Mutating a nanobody against a bacterial DUF4258 protein

The target was a bacterial DUF4258 domain-containing protein, possibly represented by just one domain: MIDMERVTRCVASQQYCYSRHGDRERQNDALSLDEVEQCLLNGRIIEQYPDTGRGESCLVVGFSNDGKPIHAVCGNMGEKLLIITVYIPTPPKFITPFERGNPK

The binder began as this nanobody: EVQLVESGGGLVKPGGSLRLSCAASGFPFSRINMAWFRQAPGKEREFVSAILYKDKTEYADSVKGRFTISRDNAKNSLYLQMNSLRAEDTAVYYCARRQGFGDIGLEEDYAYWGQGTLVTVSS

The site spanned helices bearing the target's Glu5, Asp34, Glu37, Leu41 and Asn42, strands bearing Arg44, Val61 and Phe63, and nearby loops. Every structure here was modelled, and every effect on binding was predicted from those models rather than measured. Numbering is sequential along each chain and follows no antibody scheme. Each variant was built on, and compared with, the best design so far, called the template.

The first variant was p.Asn33Thr + p.Lys54Asn. The binder's Asn33, in CDR1, lay against target Asn42 and shared a backbone hydrogen bond with it, while Lys54, in CDR2, formed a salt bridge with target Asp34. With both mutations made, the nanobody was predicted to bind far worse. No reliable complex emerged. Branching next to the backbone or the loss of a charge pair could have been responsible, but the two were not separated.

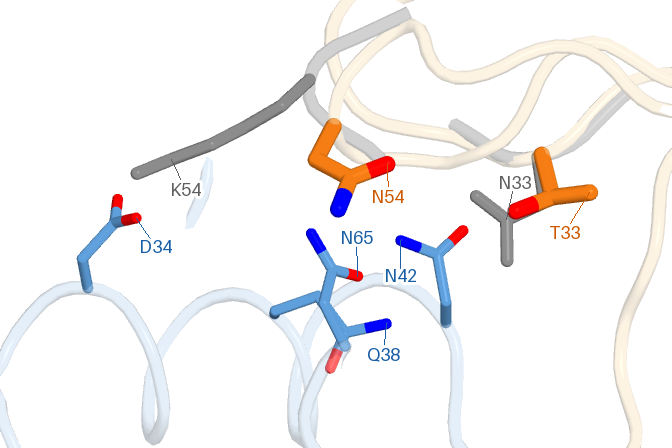
The p.Asn33Thr + p.Lys54Asn variant overlaid on the template's pose, with old side chains gray, new ones orange, and target Asp34, Gln38, Asn42 and Asn65 blue. The close-ups each come from a single predicted structure, whose polar contacts are dashed; the text goes by what most predictions agree on, which may be fewer bonds.

In p.Leu52Ile + p.Arg98Phe, the outgoing CDR2 leucine had no lasting target contact, and the CDR3 arginine only grazed target Asn42. Predicted binding strength was higher than for the template, so both mutations were kept. Ile52 also made no lasting contact, but the binder's Phe98 settled against Asn42, and its Phe101 now reached target Ile46. A flat ring may have covered the asparagine better than a flexible, charged chain, although neither mutation was tested alone.

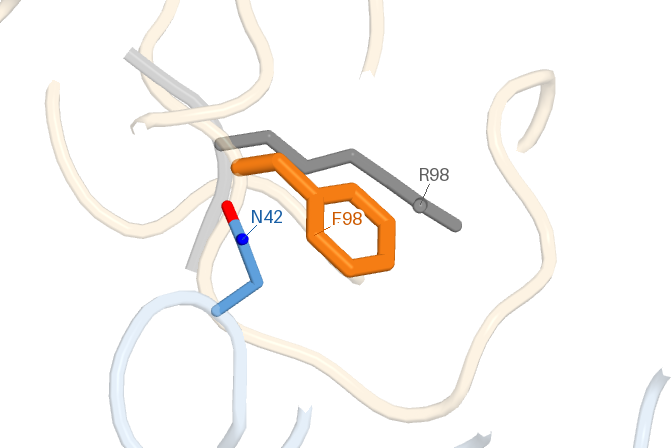
The binder's p.Arg98Phe mutation beside target Asn42.

Next, p.Arg97Gly replaced a CDR3 arginine that formed a salt bridge with target Glu5. As I read the prediction, this was a large loss for binding. The nanobody could not be placed with confidence. Glycine removed the charge and probably also loosened the base of the loop.

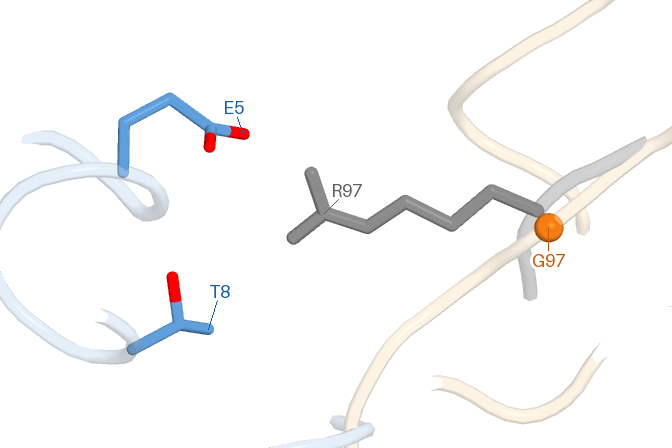
The p.Arg97Gly variant overlaid on the template's pose near target Glu5 and Thr8.

The variant p.Asn33Leu + p.Phe101Gln altered the CDR1 partner of target Asn42 and a CDR3 ring resting on the target's Arg44, Ile46, Val61, Phe63 and Phe98. Once these changes were made, the nanobody was expected to bind far worse. Modelling found no convincing arrangement. Leucine's side chain cannot hydrogen-bond, and polar glutamine is a poor match for a mostly hydrophobic patch, so either could have contributed.

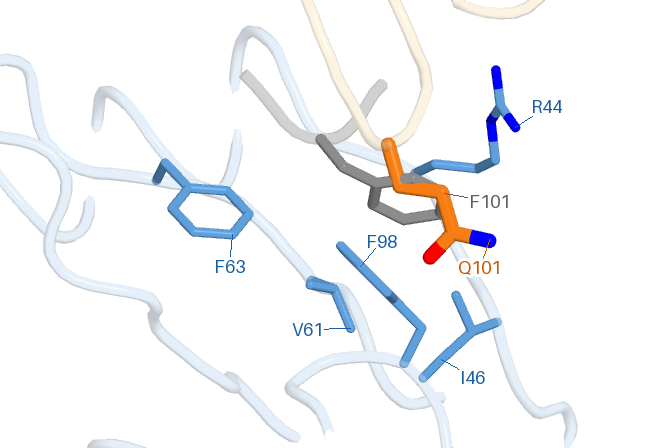
The p.Phe101Gln mutation overlaid on the template's pose among target Arg44, Ile46, Val61, Phe63 and Phe98.

The single mutation p.Phe101Trp exchanged that same ring, seated on the target's strands, for a larger one. Computed binding strength fell far below the template's. There was no dependable pose to inspect. Since tryptophan is also aromatic, the likelier difficulty was its size or shape.

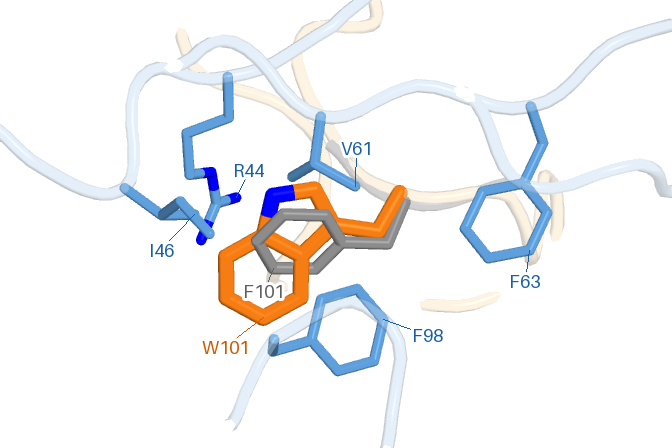
The p.Phe101Trp mutation with target Arg44, Ile46, Val61, Phe63 and Phe98.

With p.Phe101Tyr + p.Asp103Ser, the ring on that patch acquired a hydroxyl, and a CDR3 aspartate with no persistent target contact became serine. I took the computed result as a gain for binding, and this variant became the template. Tyr101 kept the ring's partners, while Ser103 stayed out of steady contact. Elsewhere, the binder's Tyr53 gained a backbone hydrogen bond with target Asn65, and its Gln99 a hydrogen bond to target Glu5. The loops may have seated differently, but the credit belonged to the pair.

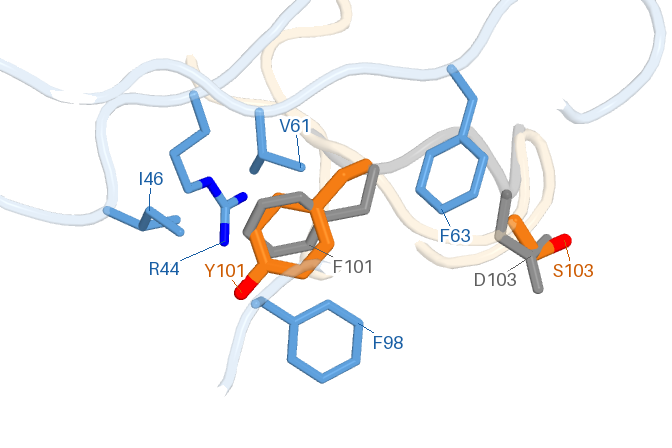
The p.Phe101Tyr + p.Asp103Ser mutations with target Arg44, Ile46, Val61, Phe63 and Phe98.

Then p.Phe98Leu changed the binder's CDR3 ring that lay against target Asn42. With leucine in its place, predicted binding was far worse. No trustworthy complex was obtained. Hydrophobicity alone was apparently insufficient, and the flat ring may have both covered the asparagine and braced the loop.

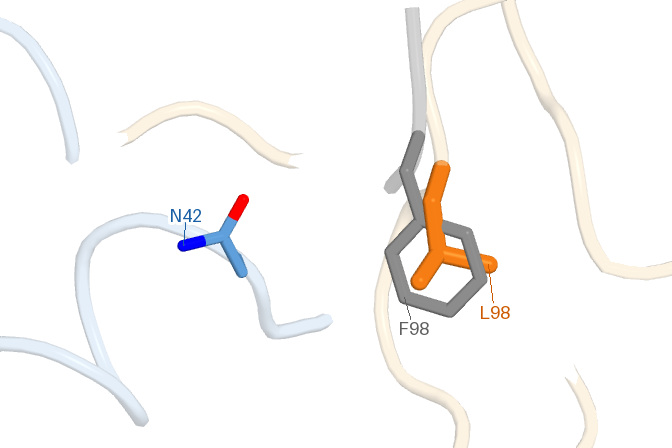
The binder's p.Phe98Leu mutation beside target Asn42.

The pair p.Pro28Ser + p.Asp109Trp replaced a CDR1 proline resting on target Thr8 and Ala12, and a CDR3 aspartate salt-bridged to target Arg44. Modelled binding strength was lower than for the template. Ser28 merely brushed Ala12, and Trp109 leaned on Arg44. The binder's Arg97 gained a hydrogen bond to Thr8, while its Gln99 lost the one to target Glu5. Both the proline's packing and the salt bridge had gone, so this variant alone could not show which mattered.

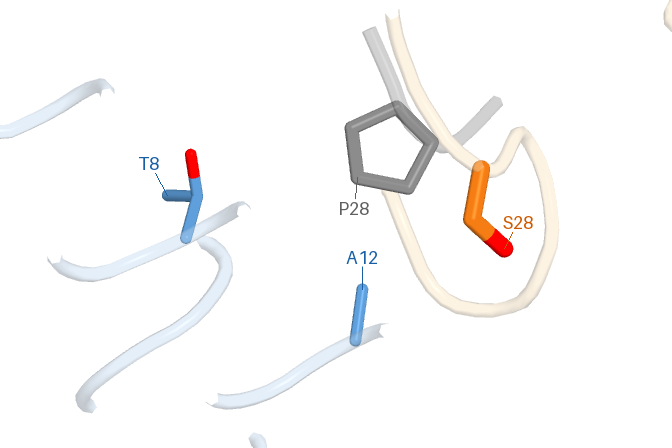
The p.Pro28Ser mutation near target Thr8 and Ala12.

In CDR2, p.Ile52Tyr replaced a side chain that by now lightly touched target Asn65. To my eye, the prediction showed a loss for binding. Tyr52 pressed against Asn65, and the binder's Lys54 regained its salt bridge with target Asp34. However, the neighbouring Tyr53 lost its packing on Asp34 and its backbone hydrogen bond with Asn65, and the binder's Gln99 lost its bond to target Glu5. The larger residue seemed to make its own contact by displacing others.

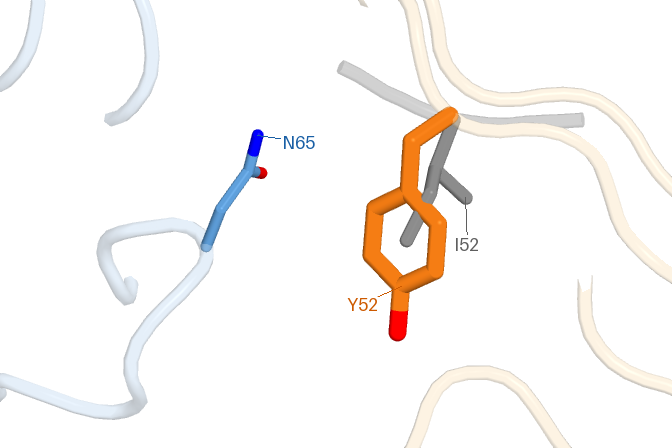
The p.Ile52Tyr mutation beside target Asn65.

The mutation p.Asp109Trp was then made alone, again removing the CDR3 salt bridge with target Arg44. Given this one change, the nanobody was predicted to bind far better, and it became the template. Trp109 lay against Arg44, although the binder's Tyr53 lost its backbone bond with target Asn65. An indole ring can bury an arginine's surface and attract its positive charge, which plausibly outweighed a salt bridge competing with water. The result also implicated p.Pro28Ser in the earlier pair's decline, showing how one mutation can mask another.

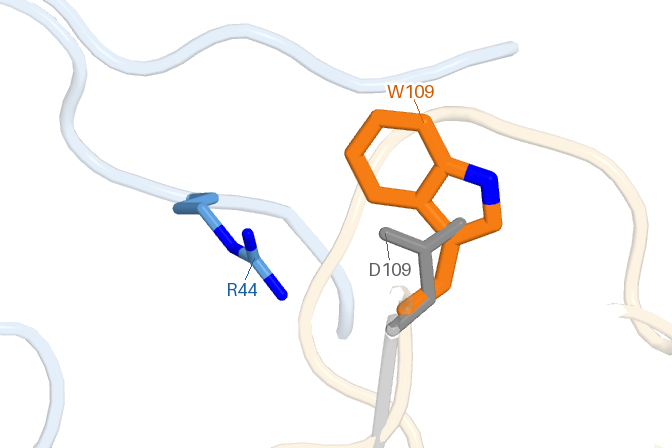
The p.Asp109Trp mutation beside target Arg44.

Back in CDR1, p.Arg31Tyr replaced an arginine that formed salt bridges with target Asp34 and Glu37, rested on Leu41 and shared a backbone hydrogen bond with Asn42. Expected binding strength was below the template's. Tyr31 retained the Leu41 and Asn42 contacts and reached target Ala12, but the salt bridges disappeared. Extra packing apparently did not repay the loss of positive charge beside those acids.

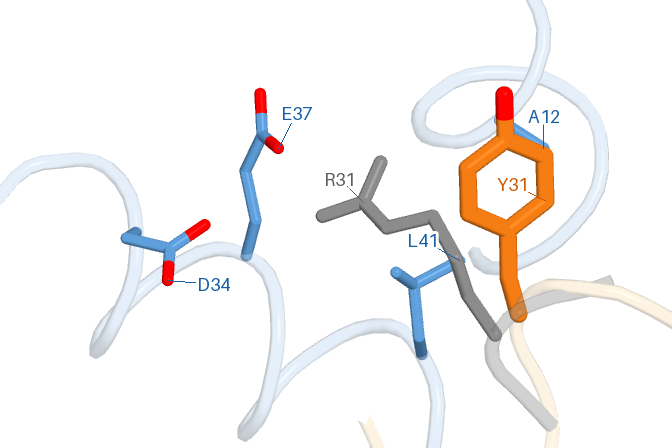
The p.Arg31Tyr mutation with target Ala12, Asp34, Glu37 and Leu41.

The variant p.Gln99Gly changed a CDR3 residue that lay on target Met4, hydrogen-bonded to Glu5 and shared a backbone hydrogen bond with Arg44. The way I saw it, this was a large predicted loss for binding. No clear binding mode remained. Glycine could not reproduce the side-chain contacts, and its flexibility may have unsettled the adjacent Gly100, whose backbone paired with that of target Asn42.

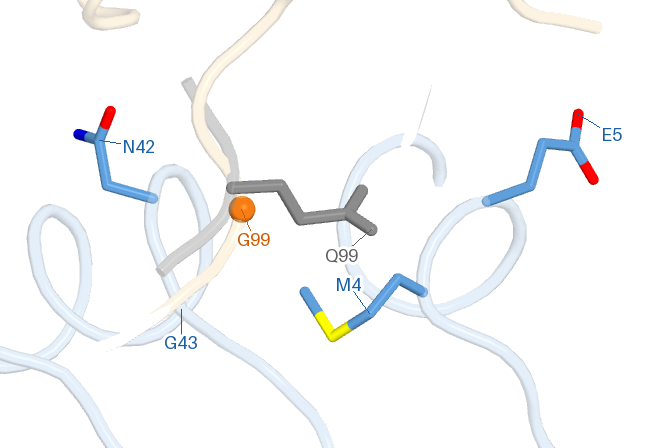
The p.Gln99Gly mutation with target Met4, Glu5, Asn42 and Gly43.

Next came p.Ile32Asn, at a CDR1 residue nestled against target Leu41. With asparagine there, the nanobody was expected to bind far worse. Its position on the target became uncertain. A polar amide probably suited the leucine poorly, and the isoleucine may also have supported the shape of CDR1.

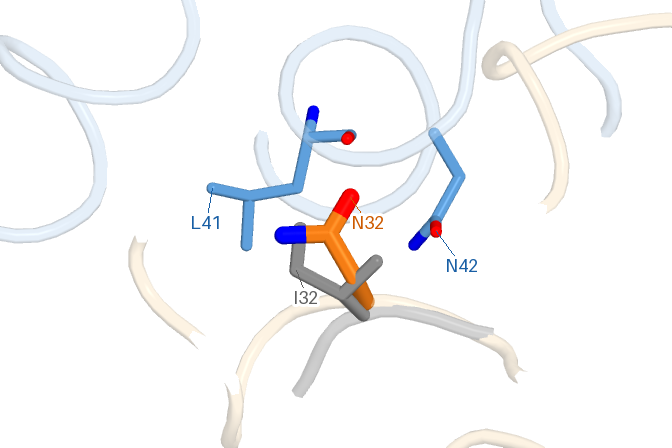
The p.Ile32Asn variant overlaid on the template's pose near target Leu41 and Asn42.

In p.Tyr53Ser + p.Gln99Trp, the outgoing CDR2 tyrosine hydrogen-bonded to target Asp34 and lay across Asp34, Gln38 and Asn65, while the glutamine engaged target Met4, Glu5 and Arg44. Predicted binding strength was far lower than for the template. Without a reliable complex, contacts could not explain the result. Serine may have left a gap, tryptophan may have crowded the helix, or both.

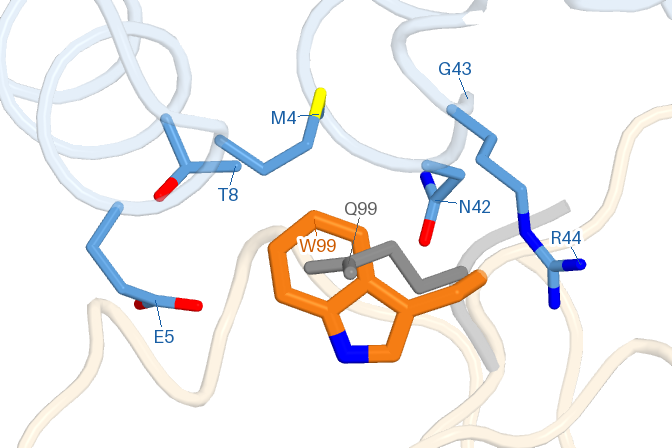
The p.Gln99Trp mutation overlaid on the template's pose with target Met4, Glu5, Thr8, Asn42, Gly43 and Arg44.

The mutation p.Tyr101Glu replaced the CDR3 ring covering the target's Arg44, Ile46, Val61, Gly62, Phe63 and Phe98. I read the computed outcome as a large loss for binding. Glu101 formed a salt bridge with Arg44 and still touched much of the patch, but no longer Ile46 or Gly62. The binder's Gln99 and Glu108 also lost their backbone hydrogen bonds with Arg44. The new ion pair probably could not offset those losses and the cost of placing a charge on a greasy surface.

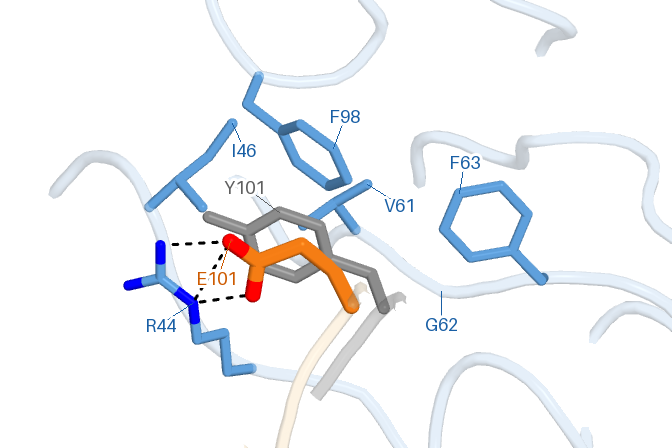
The p.Tyr101Glu mutation with target Arg44, Ile46, Val61, Gly62, Phe63 and Phe98.

The variant p.Arg31Leu + p.Tyr101Trp changed the arginine paired with target Asp34 and Glu37, together with the tyrosine on the strand patch. With both in place, modelled binding was far worse. No credible pose was found. Both mutations were plausible causes, since removing the charge at 31 and introducing tryptophan at 101 had each fared poorly before.

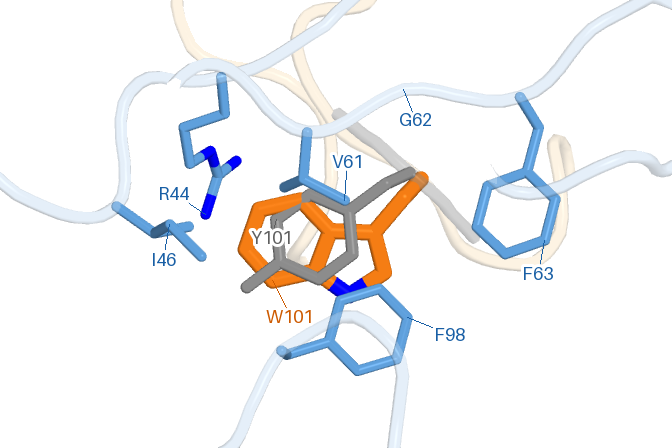
The p.Tyr101Trp mutation with target Arg44, Ile46, Val61, Gly62, Phe63 and Phe98.

The best design overall carried p.Leu52Ile + p.Arg98Phe + p.Phe101Tyr + p.Asp103Ser + p.Asp109Trp. It was predicted to bind far better than the starting nanobody, with a confidently modelled interface. Its sequence was: EVQLVESGGGLVKPGGSLRLSCAASGFPFSRINMAWFRQAPGKEREFVSAIIYKDKTEYADSVKGRFTISRDNAKNSLYLQMNSLRAEDTAVYYCARFQGYGSIGLEEWYAYWGQGTLVTVSS

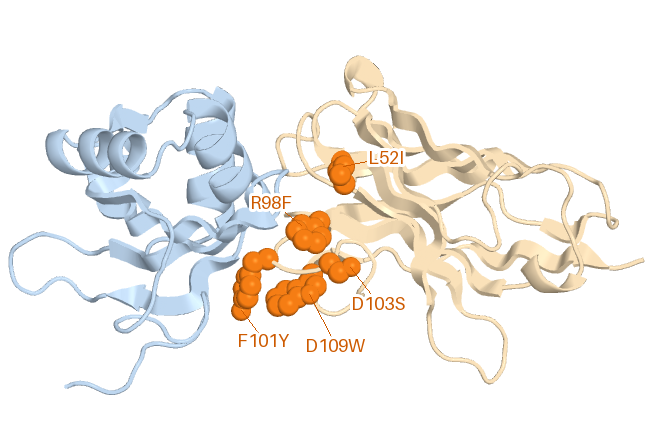
The whole final complex, with the target pale blue, the binder pale orange, and side chains that differ from the start as orange spheres.

Taken together, the predictions favored aromatic residues in the binder's CDR3: tyrosine or phenylalanine at 101 on the target's hydrophobic strand patch, phenylalanine at 98 against target Asn42, and tryptophan at 109 against target Arg44. They also favored keeping the binder's Arg97 and Gln99 opposite target Glu5, Arg31 beside target Asp34 and Glu37, Ile32 on target Leu41, and Pro28 on target Thr8 and Ala12. The binder's Asn33 and Tyr53 looked worth preserving too, though they were changed only alongside other residues. The predictions disfavored glycine at 97 or 99, leucine at 98, tryptophan or an acid at 101, a polar residue at 32, a bulky ring at 52 and loss of the positive charge at 31.